Side-chain changes in a minibinder for nucleoredoxin-like protein 2

The target was nucleoredoxin-like protein 2, an animal protein of the thioredoxin superfamily. The sequence used, possibly a single domain, was: MDFLSGVTLFKADGSSGLADNILSEKDFVLYYFSAHWCPPCRQFTPVLKEFYEVVKDSGVEVIFISSDRSHEDMISYMKEAHGDWYCLEYGSALVTKLKEKFGIRGIPTLIVCRKDGSLVTSSGRNHVSEKEPSAAVADWRK

Its binding site was a mostly helical surface, with a small nonpolar patch among charged and polar residues. The starting design, a minibinder of 74 residues, faced it with two helices and had this sequence: SKAKEELIEEYLQDVAGYTKQFLRRFSRLLRRYVAGEDREENKRSMIFLVKRYVRVVELMFEPFLKDWNRKFNQ

Folding the sequences together gives this model.
Amino acid sequence: MDFLSGVTLFKADGSSGLADNILSEKDFVLYYFSAHWCPPCRQFTPVLKEFYEVVKDSGVEVIFISSDRSHEDMISYMKEAHGDWYCLEYGSALVTKLKEKFGIRGIPTLIVCRKDGSLVTSSGRNHVSEKEPSAAVADWRK
Amino acid sequence: SKAKEELIEEYLQDVAGYTKQFLRRFSRLLRRYVAGEDREENKRSMIFLVKRYVRVVELMFEPFLKDWNRKFNQ
Repeated sequence: MDFLSGVTLFKADGSSGLADNILSEKDFVLYYFSAHWCPPCRQFTPVLKEFYEVVKDSGVEVIFISSDRSHEDMISYMKEAHGDWYCLEYGSALVTKLKEKFGIRGIPTLIVCRKDGSLVTSSGRNHVSEKEPSAAVADWRK
Repeated sequence: SKAKEELIEEYLQDVAGYTKQFLRRFSRLLRRYVAGEDREENKRSMIFLVKRYVRVVELMFEPFLKDWNRKFNQ
């Protein structure tokens, strides 16, 4: 993951680690662009949480990329509604860079990448919403 | 109060939005099932969607209760 090299990822409780270490044994990294003020995001987050609980031990990790209006709103959203996954630091310059890299035009958006950073699909929201979790991951493997 | 009603409306809007998505997906599978298309797989998928629907609605309700209690039951 060249664009995450040296990047620190955080959990809602403030614990953190290097992305290089957290993602080293993962097959897929799901970039979740979201915000609590967004009703479709609030509708999708519990679906993603249910999905993640099934596949988190099958080489899948989620990184939340917040468009919340404050650090407090981002953390509150994670504590109240998210699965036990990671986020980028609030206000990081990488947030804008990733939105540009993946062509993010709206939220919620779920981008599925392989561990080498290559894109699997920009339609991860549809895959997660429409398929059984194990079937969706099997499809991403080819 | 106005604040209480706004929180209730937000919660109900979220549940209604997800319920519409569920019904759309479920009815598509039901039509395929009745048409005889992949009956066993569509049956399993419909059962999965019902179980997911219940769990997701539960996952929506818990944050609403926490937010309600924080704002109005202190």

The structures and outcomes described here reflect how a structure prediction model saw the interface, and none was measured in a lab.

In the starting model, binder residues Y18, V56, L59 and M60 covered the nonpolar patch, target P46 and V47. On the binder's first helix, D14 formed a salt bridge with target R42, and Q21 hydrogen-bonded to target Q43. On the second, R52 reached the backbone of target V128 and S129, and R70 paired with target E80. Each variant was made from the best design so far and compared with it, and all changes were in the binder.

The first variant combined R52→N with L59→F and was predicted to be very damaging. Besides its backbone hydrogen bonds, R52 had lain against target V47 and formed a salt bridge with target E50, while L59 had rested on target P46. The variant could not be placed reliably on the target. Asparagine may have been too short or phenylalanine too bulky, but the pair did not separate these possibilities.

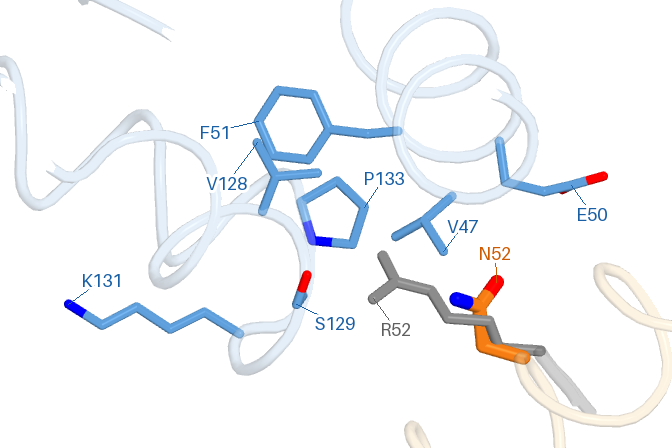
Binder change R52→N near target V47, E50, V128 and S129, with the old side chain gray, the new one orange and target residues blue. These views use one predicted model apiece and draw its polar contacts as dashes; the text goes by what most predictions agree on, which may be fewer bonds.

With G17→Q, predicted affinity decreased sharply. G17, on the first helix, had only grazed target Q43, and with glutamine there the model found no dependable binding arrangement. Glycine has just a hydrogen for a side chain, so its light contact may have marked a close approach with no room for more.

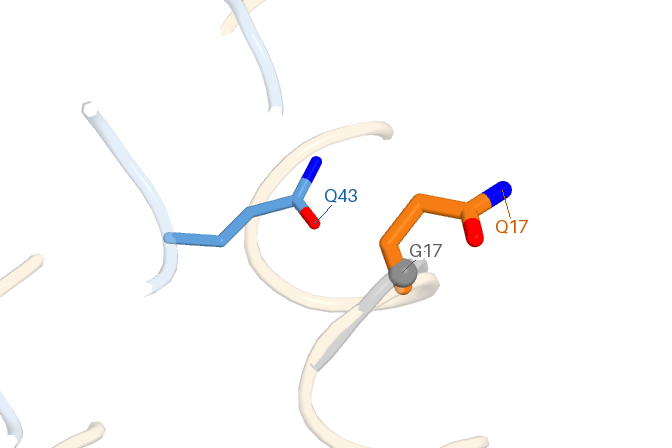
Binder change G17→Q beside target Q43.

M60→W was predicted to diminish binding greatly. The methionine had nestled against target Q43 and P46, whereas the tryptophan variant had no clear placement. Both residues are hydrophobic, but a large, rigid ring probably could not fit where a slim, flexible chain had.

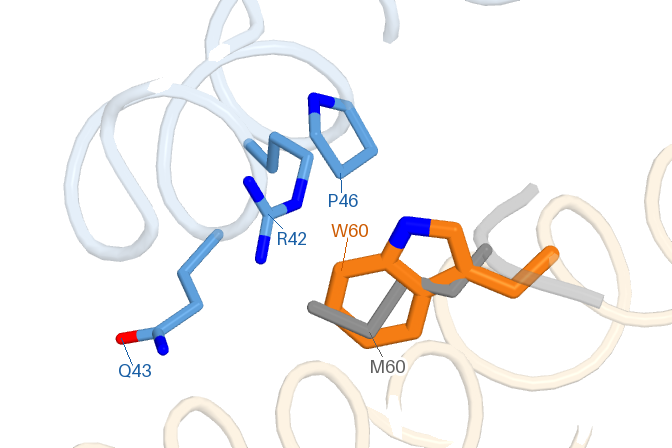
Binder change M60→W with target R42, Q43 and P46.

The change F48→S was predicted to be tolerated, leaving the design about level. Phenylalanine had lain across target K131, E132 and P133, while serine only brushed E132. Binder R52 traded its contact with target V47 for packing against E50 and P133, and binder R55 gained a salt bridge with target E53. These adjustments may have offset the lost ring. The change was not kept.

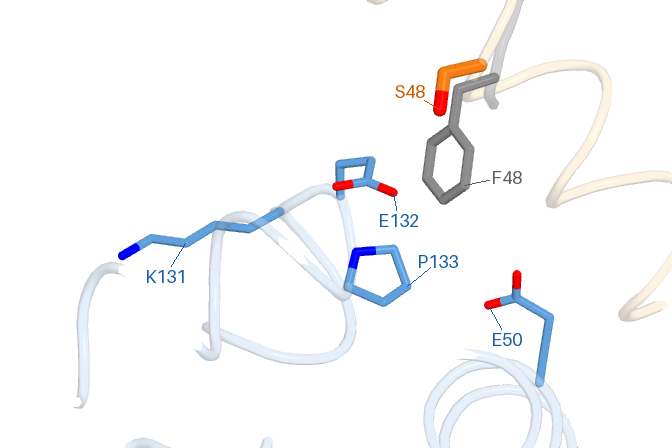
Binder change F48→S near target K131, E132 and P133.

Making V56→A and L59→N together brought a large decrease in predicted affinity. V56 had covered target P46 and V47, and L59 had shared P46. No trustworthy complex emerged afterward. Shrinking one side chain and making the other polar plausibly weakened the hydrophobic center, though neither could be blamed alone.

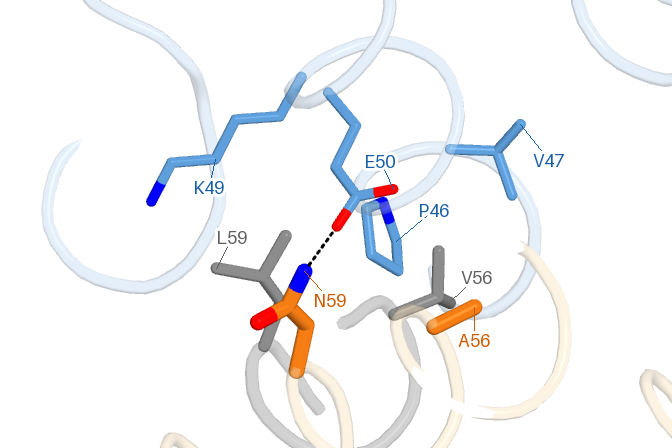
Binder changes V56→A and L59→N with target P46, V47, K49 and E50.

A variant carrying D14→N and R70→E was predicted to be strongly damaging. Neutral N14 lost the salt bridge to target R42 and instead met target Q43, hydrogen-bonding to its backbone. E70 made no lasting contact where arginine had paired with target E80. Binder L59 gained a contact with target E50, but the lost charge pairing apparently mattered more.

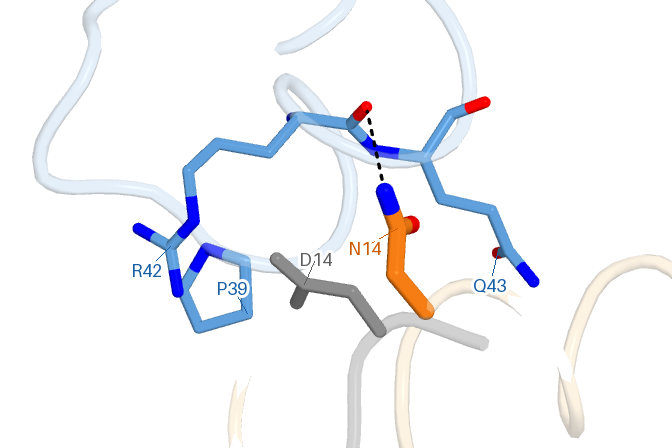
Binder change D14→N near target P39, R42 and Q43.

Predicted affinity decreased steeply with D14→E and R25→M. D14 had paired with target R42 and R25 had leaned on target S129, but the variant's position was too uncertain to assign new contacts. Glutamate's extra length may have misplaced the negative charge, or the loss of arginine's positive charge may have hurt.

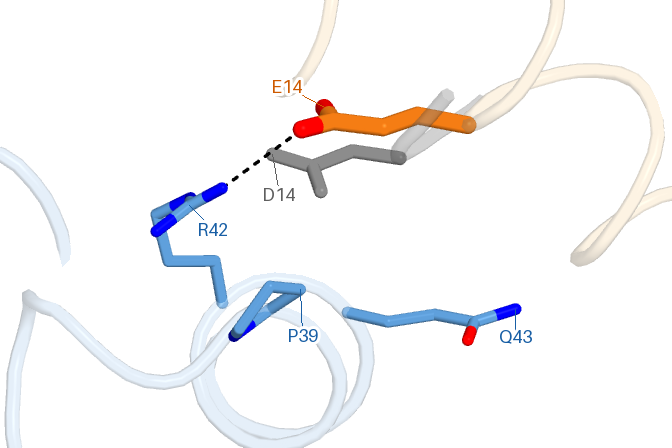
Binder change D14→E near target P39, R42 and Q43.

R70→K left predicted affinity essentially unchanged and was not carried forward. Although still positive, lysine did not maintain the salt bridge with target E80 or any other consistent contact. That bridge thus seemed dispensable here, which made D14→N the likelier culprit in its earlier pairing with R70→E, although reversing a charge is harsher than keeping it.

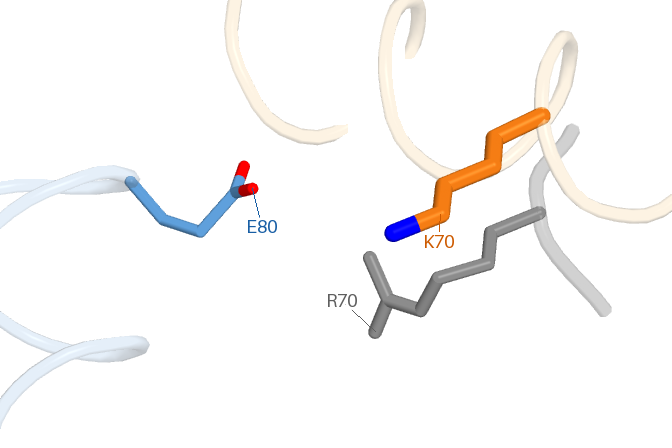
Binder change R70→K beside target E80.

G17→H was predicted to be highly damaging. In place of glycine's faint contact with target Q43, the model gave no settled interface. A histidine ring would be hard to accommodate if the helix ran close to the target here.

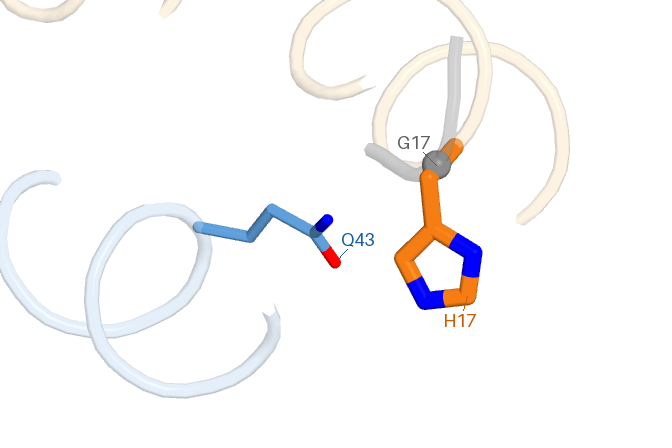
Binder change G17→H beside target Q43.

For G17→N, the prediction was greatly diminished binding, again without a reliable placement. Asparagine is smaller than glutamine or histidine and could in principle hydrogen-bond to target Q43, so the result strengthened the inference that space was the limit.

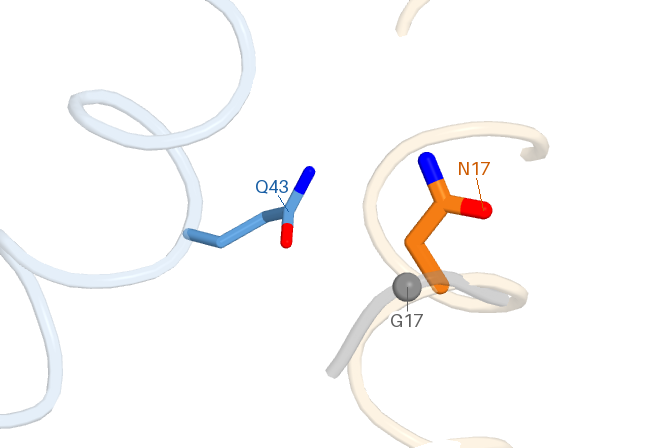
Binder change G17→N beside target Q43.

The pair G17→E and V56→T caused a large decrease in predicted affinity and left the binding arrangement unresolved. Glutamate added bulk and charge near target Q43, while threonine, though shaped like valine, brought a hydroxyl to the position facing target P46 and V47. Given the other changes at G17, glutamate could have been enough, so the effect of threonine remained unknown.

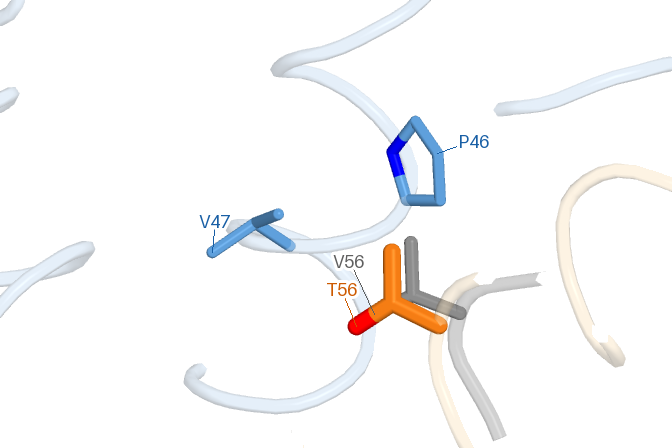
Binder change V56→T with target P46 and V47.

S45→K was predicted to be advantageous. Serine, on the second helix, had made no regular contact with the target, and the longer lysine just reached target E132. Attraction between their opposite charges was a reasonable explanation, since it can act without tight packing. This variant became the best design so far.

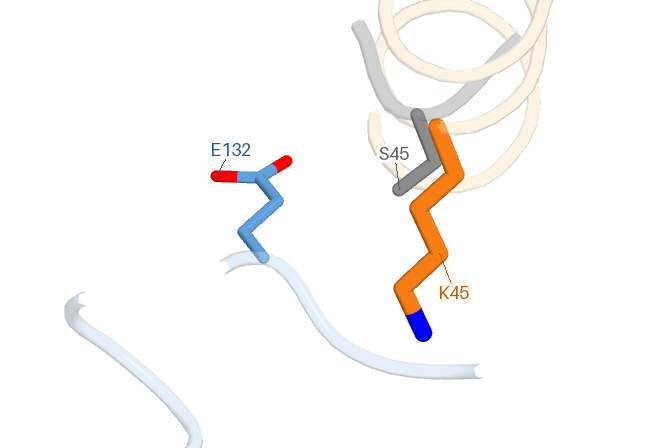
Binder change S45→K beside target E132.

On that background, R52→N alone was predicted to diminish binding severely. Arginine had lain against target V47 and S129 and hydrogen-bonded to the backbone of V128 and S129. Asparagine managed only a glancing contact with target E50. Backbone carbonyls near the end of a helix are good partners for arginine, and asparagine probably could not reach them. This change might therefore have sufficed to explain the first variant.

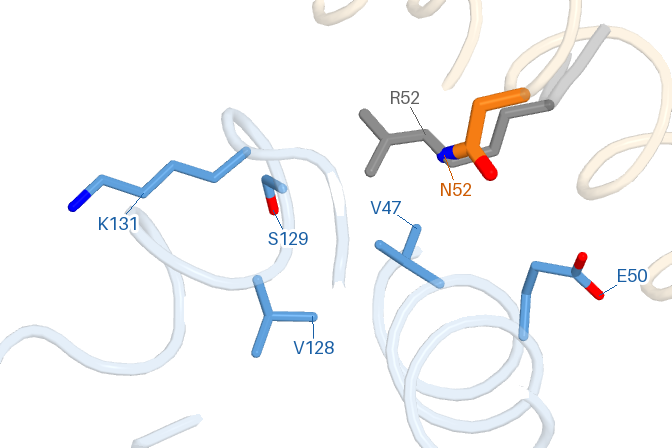
Binder change R52→N near target V47, E50, V128 and S129.

With Y18→F and F48→V, predicted affinity decreased greatly. F18 still met target V47, while V48 kept target E132 but lost P133. Binder L59 also came away from target P46. Binder R25 and R52 gained hydrogen bonds to the backbone of target S129 and K131, respectively, and R52 formed a salt bridge with target E50. Those polar gains apparently did not repay the lost packing, though the missing tyrosine hydroxyl could also have mattered.

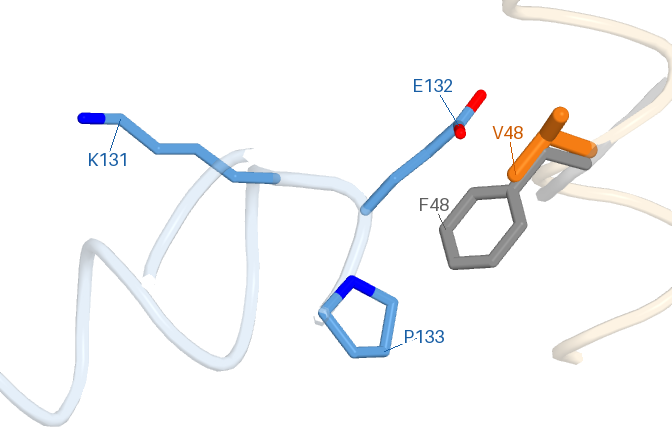
Binder change F48→V near target K131, E132 and P133.

K45→L together with F48→L was predicted to be very damaging. L45 gave up the positive charge and light contact near target E132, and L48 touched E132 without reaching target P133. Binder R52 gained a hydrogen bond to the backbone of target K131. Since serine had been tolerated at position 48 in the starting design, losing the ring was not a complete explanation, and losing the lysine may have contributed.

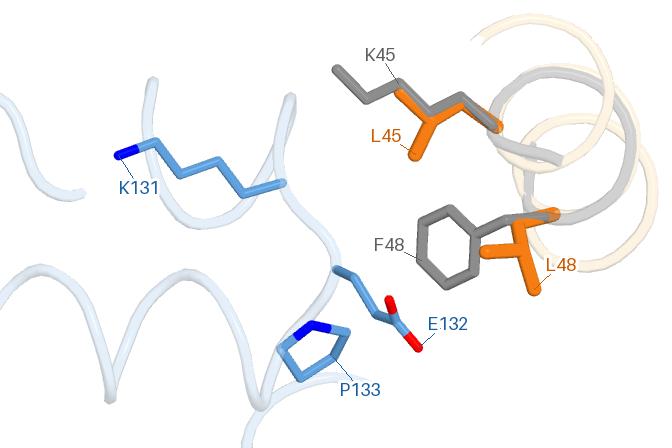
Binder changes K45→L and F48→L near target K131, E132 and P133.

The combination of E10→V and Q13→N was predicted to boost binding. E10 had rested against target R42, which valine only skimmed, and N13 grazed target Q43 much as glutamine had. These contacts did not explain the gain, and neither change was tried alone. Both joined K45 in the best design so far.

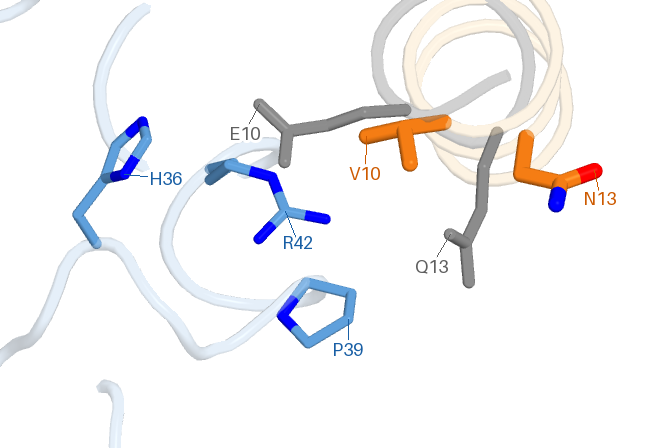
Binder changes E10→V and Q13→N near target H36, P39 and R42.

D14→N on its own sharply decreased predicted affinity. As before, asparagine left target R42 for Q43 and its backbone, and a salt bridge between binder R28 and target E130 also disappeared. Because aspartate and asparagine are nearly the same size, the result pointed to the negative charge facing R42 as the important feature.

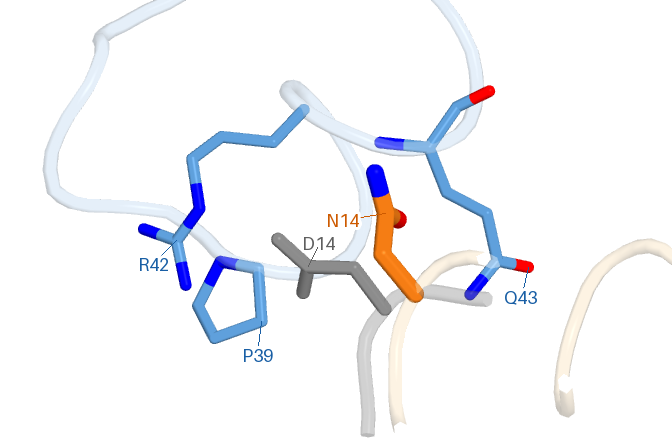
Binder change D14→N with target P39, R42 and Q43.

With P63→A, predicted affinity increased. Proline had sat against target E80, whereas alanine settled on target A81. Farther along the second helix, binder K66 and D67 gained contacts with target E80, and R70 with target S76. The bridge from binder R28 to target E130 was lost, as was a contact between binder L59 and target E50. Proline interrupts a helix's hydrogen bonding, so alanine may have let this end lie more regularly along the target. The change was carried forward.

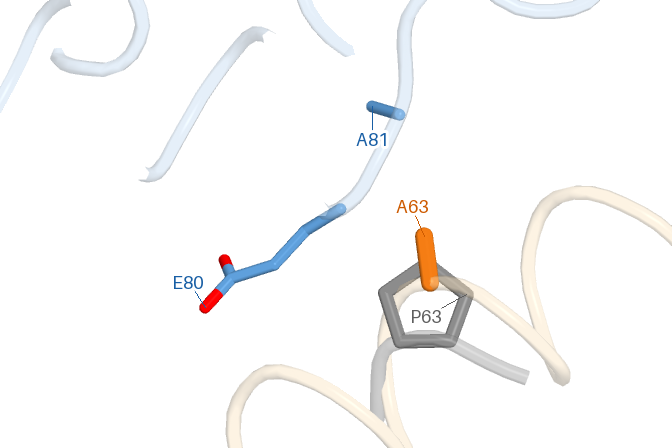
Binder change P63→A beside target E80 and A81.

D67→E was predicted to be tolerated, with no clear gain or loss, and was not kept. Aspartate had touched target E80 despite their shared negative charge. Glutamate lost that packing but stayed nearby, while binder R70 gained packing against E80. Lengthening the side chain presumably left any repulsion in place.

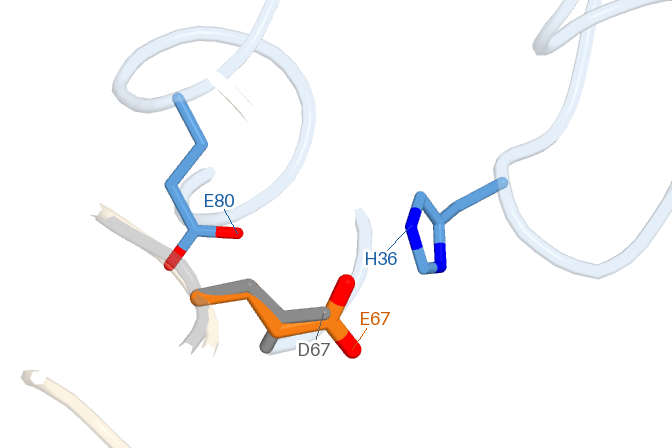
Binder change D67→E near target H36 and E80.

The best design overall carried E10→V, Q13→N, S45→K and P63→A. Its interface was modelled with confidence, and it was predicted to bind far better than the starting design. Its sequence was: SKAKEELIEVYLNDVAGYTKQFLRRFSRLLRRYVAGEDREENKRKMIFLVKRYVRVVELMFEAFLKDWNRKFNQ

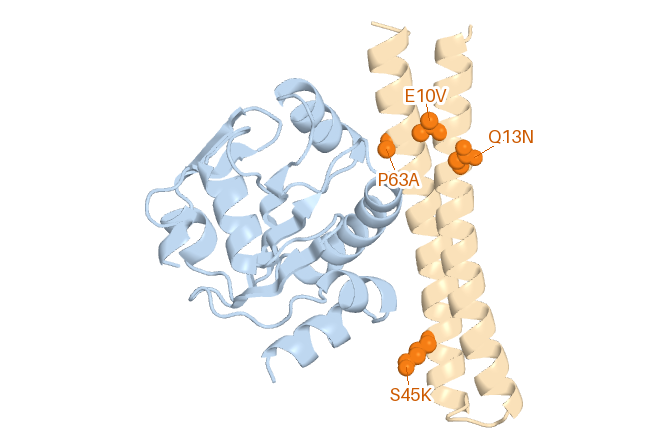
The whole final complex, with the target pale blue, the binder pale orange and the side chains that differ from the start as orange spheres.

Against this target, the predictions favored a hydrophobic center flanked by well-placed charges. The clearest preferences were for aspartate at binder position 14, facing target R42, and arginine at 52, reaching the backbone of target V128 and S129. Between them, binder Y18, V56, L59 and M60 covered target P46 and V47, although the first three were only changed in pairs. At the edges, the predictions favored lysine at 45 near target E132, alanine over proline at 63 near target A81, and V10 with N13. Binder positions 67 and 70 accepted similar residues of the same charge, while mixed results at 48 made phenylalanine the cautious choice. The predictions argued against enlarging binder G17 beside target Q43, putting tryptophan at 60, making the hydrophobic center smaller and more polar, or trading the charged side chains at 14 and 52 for neutral asparagine.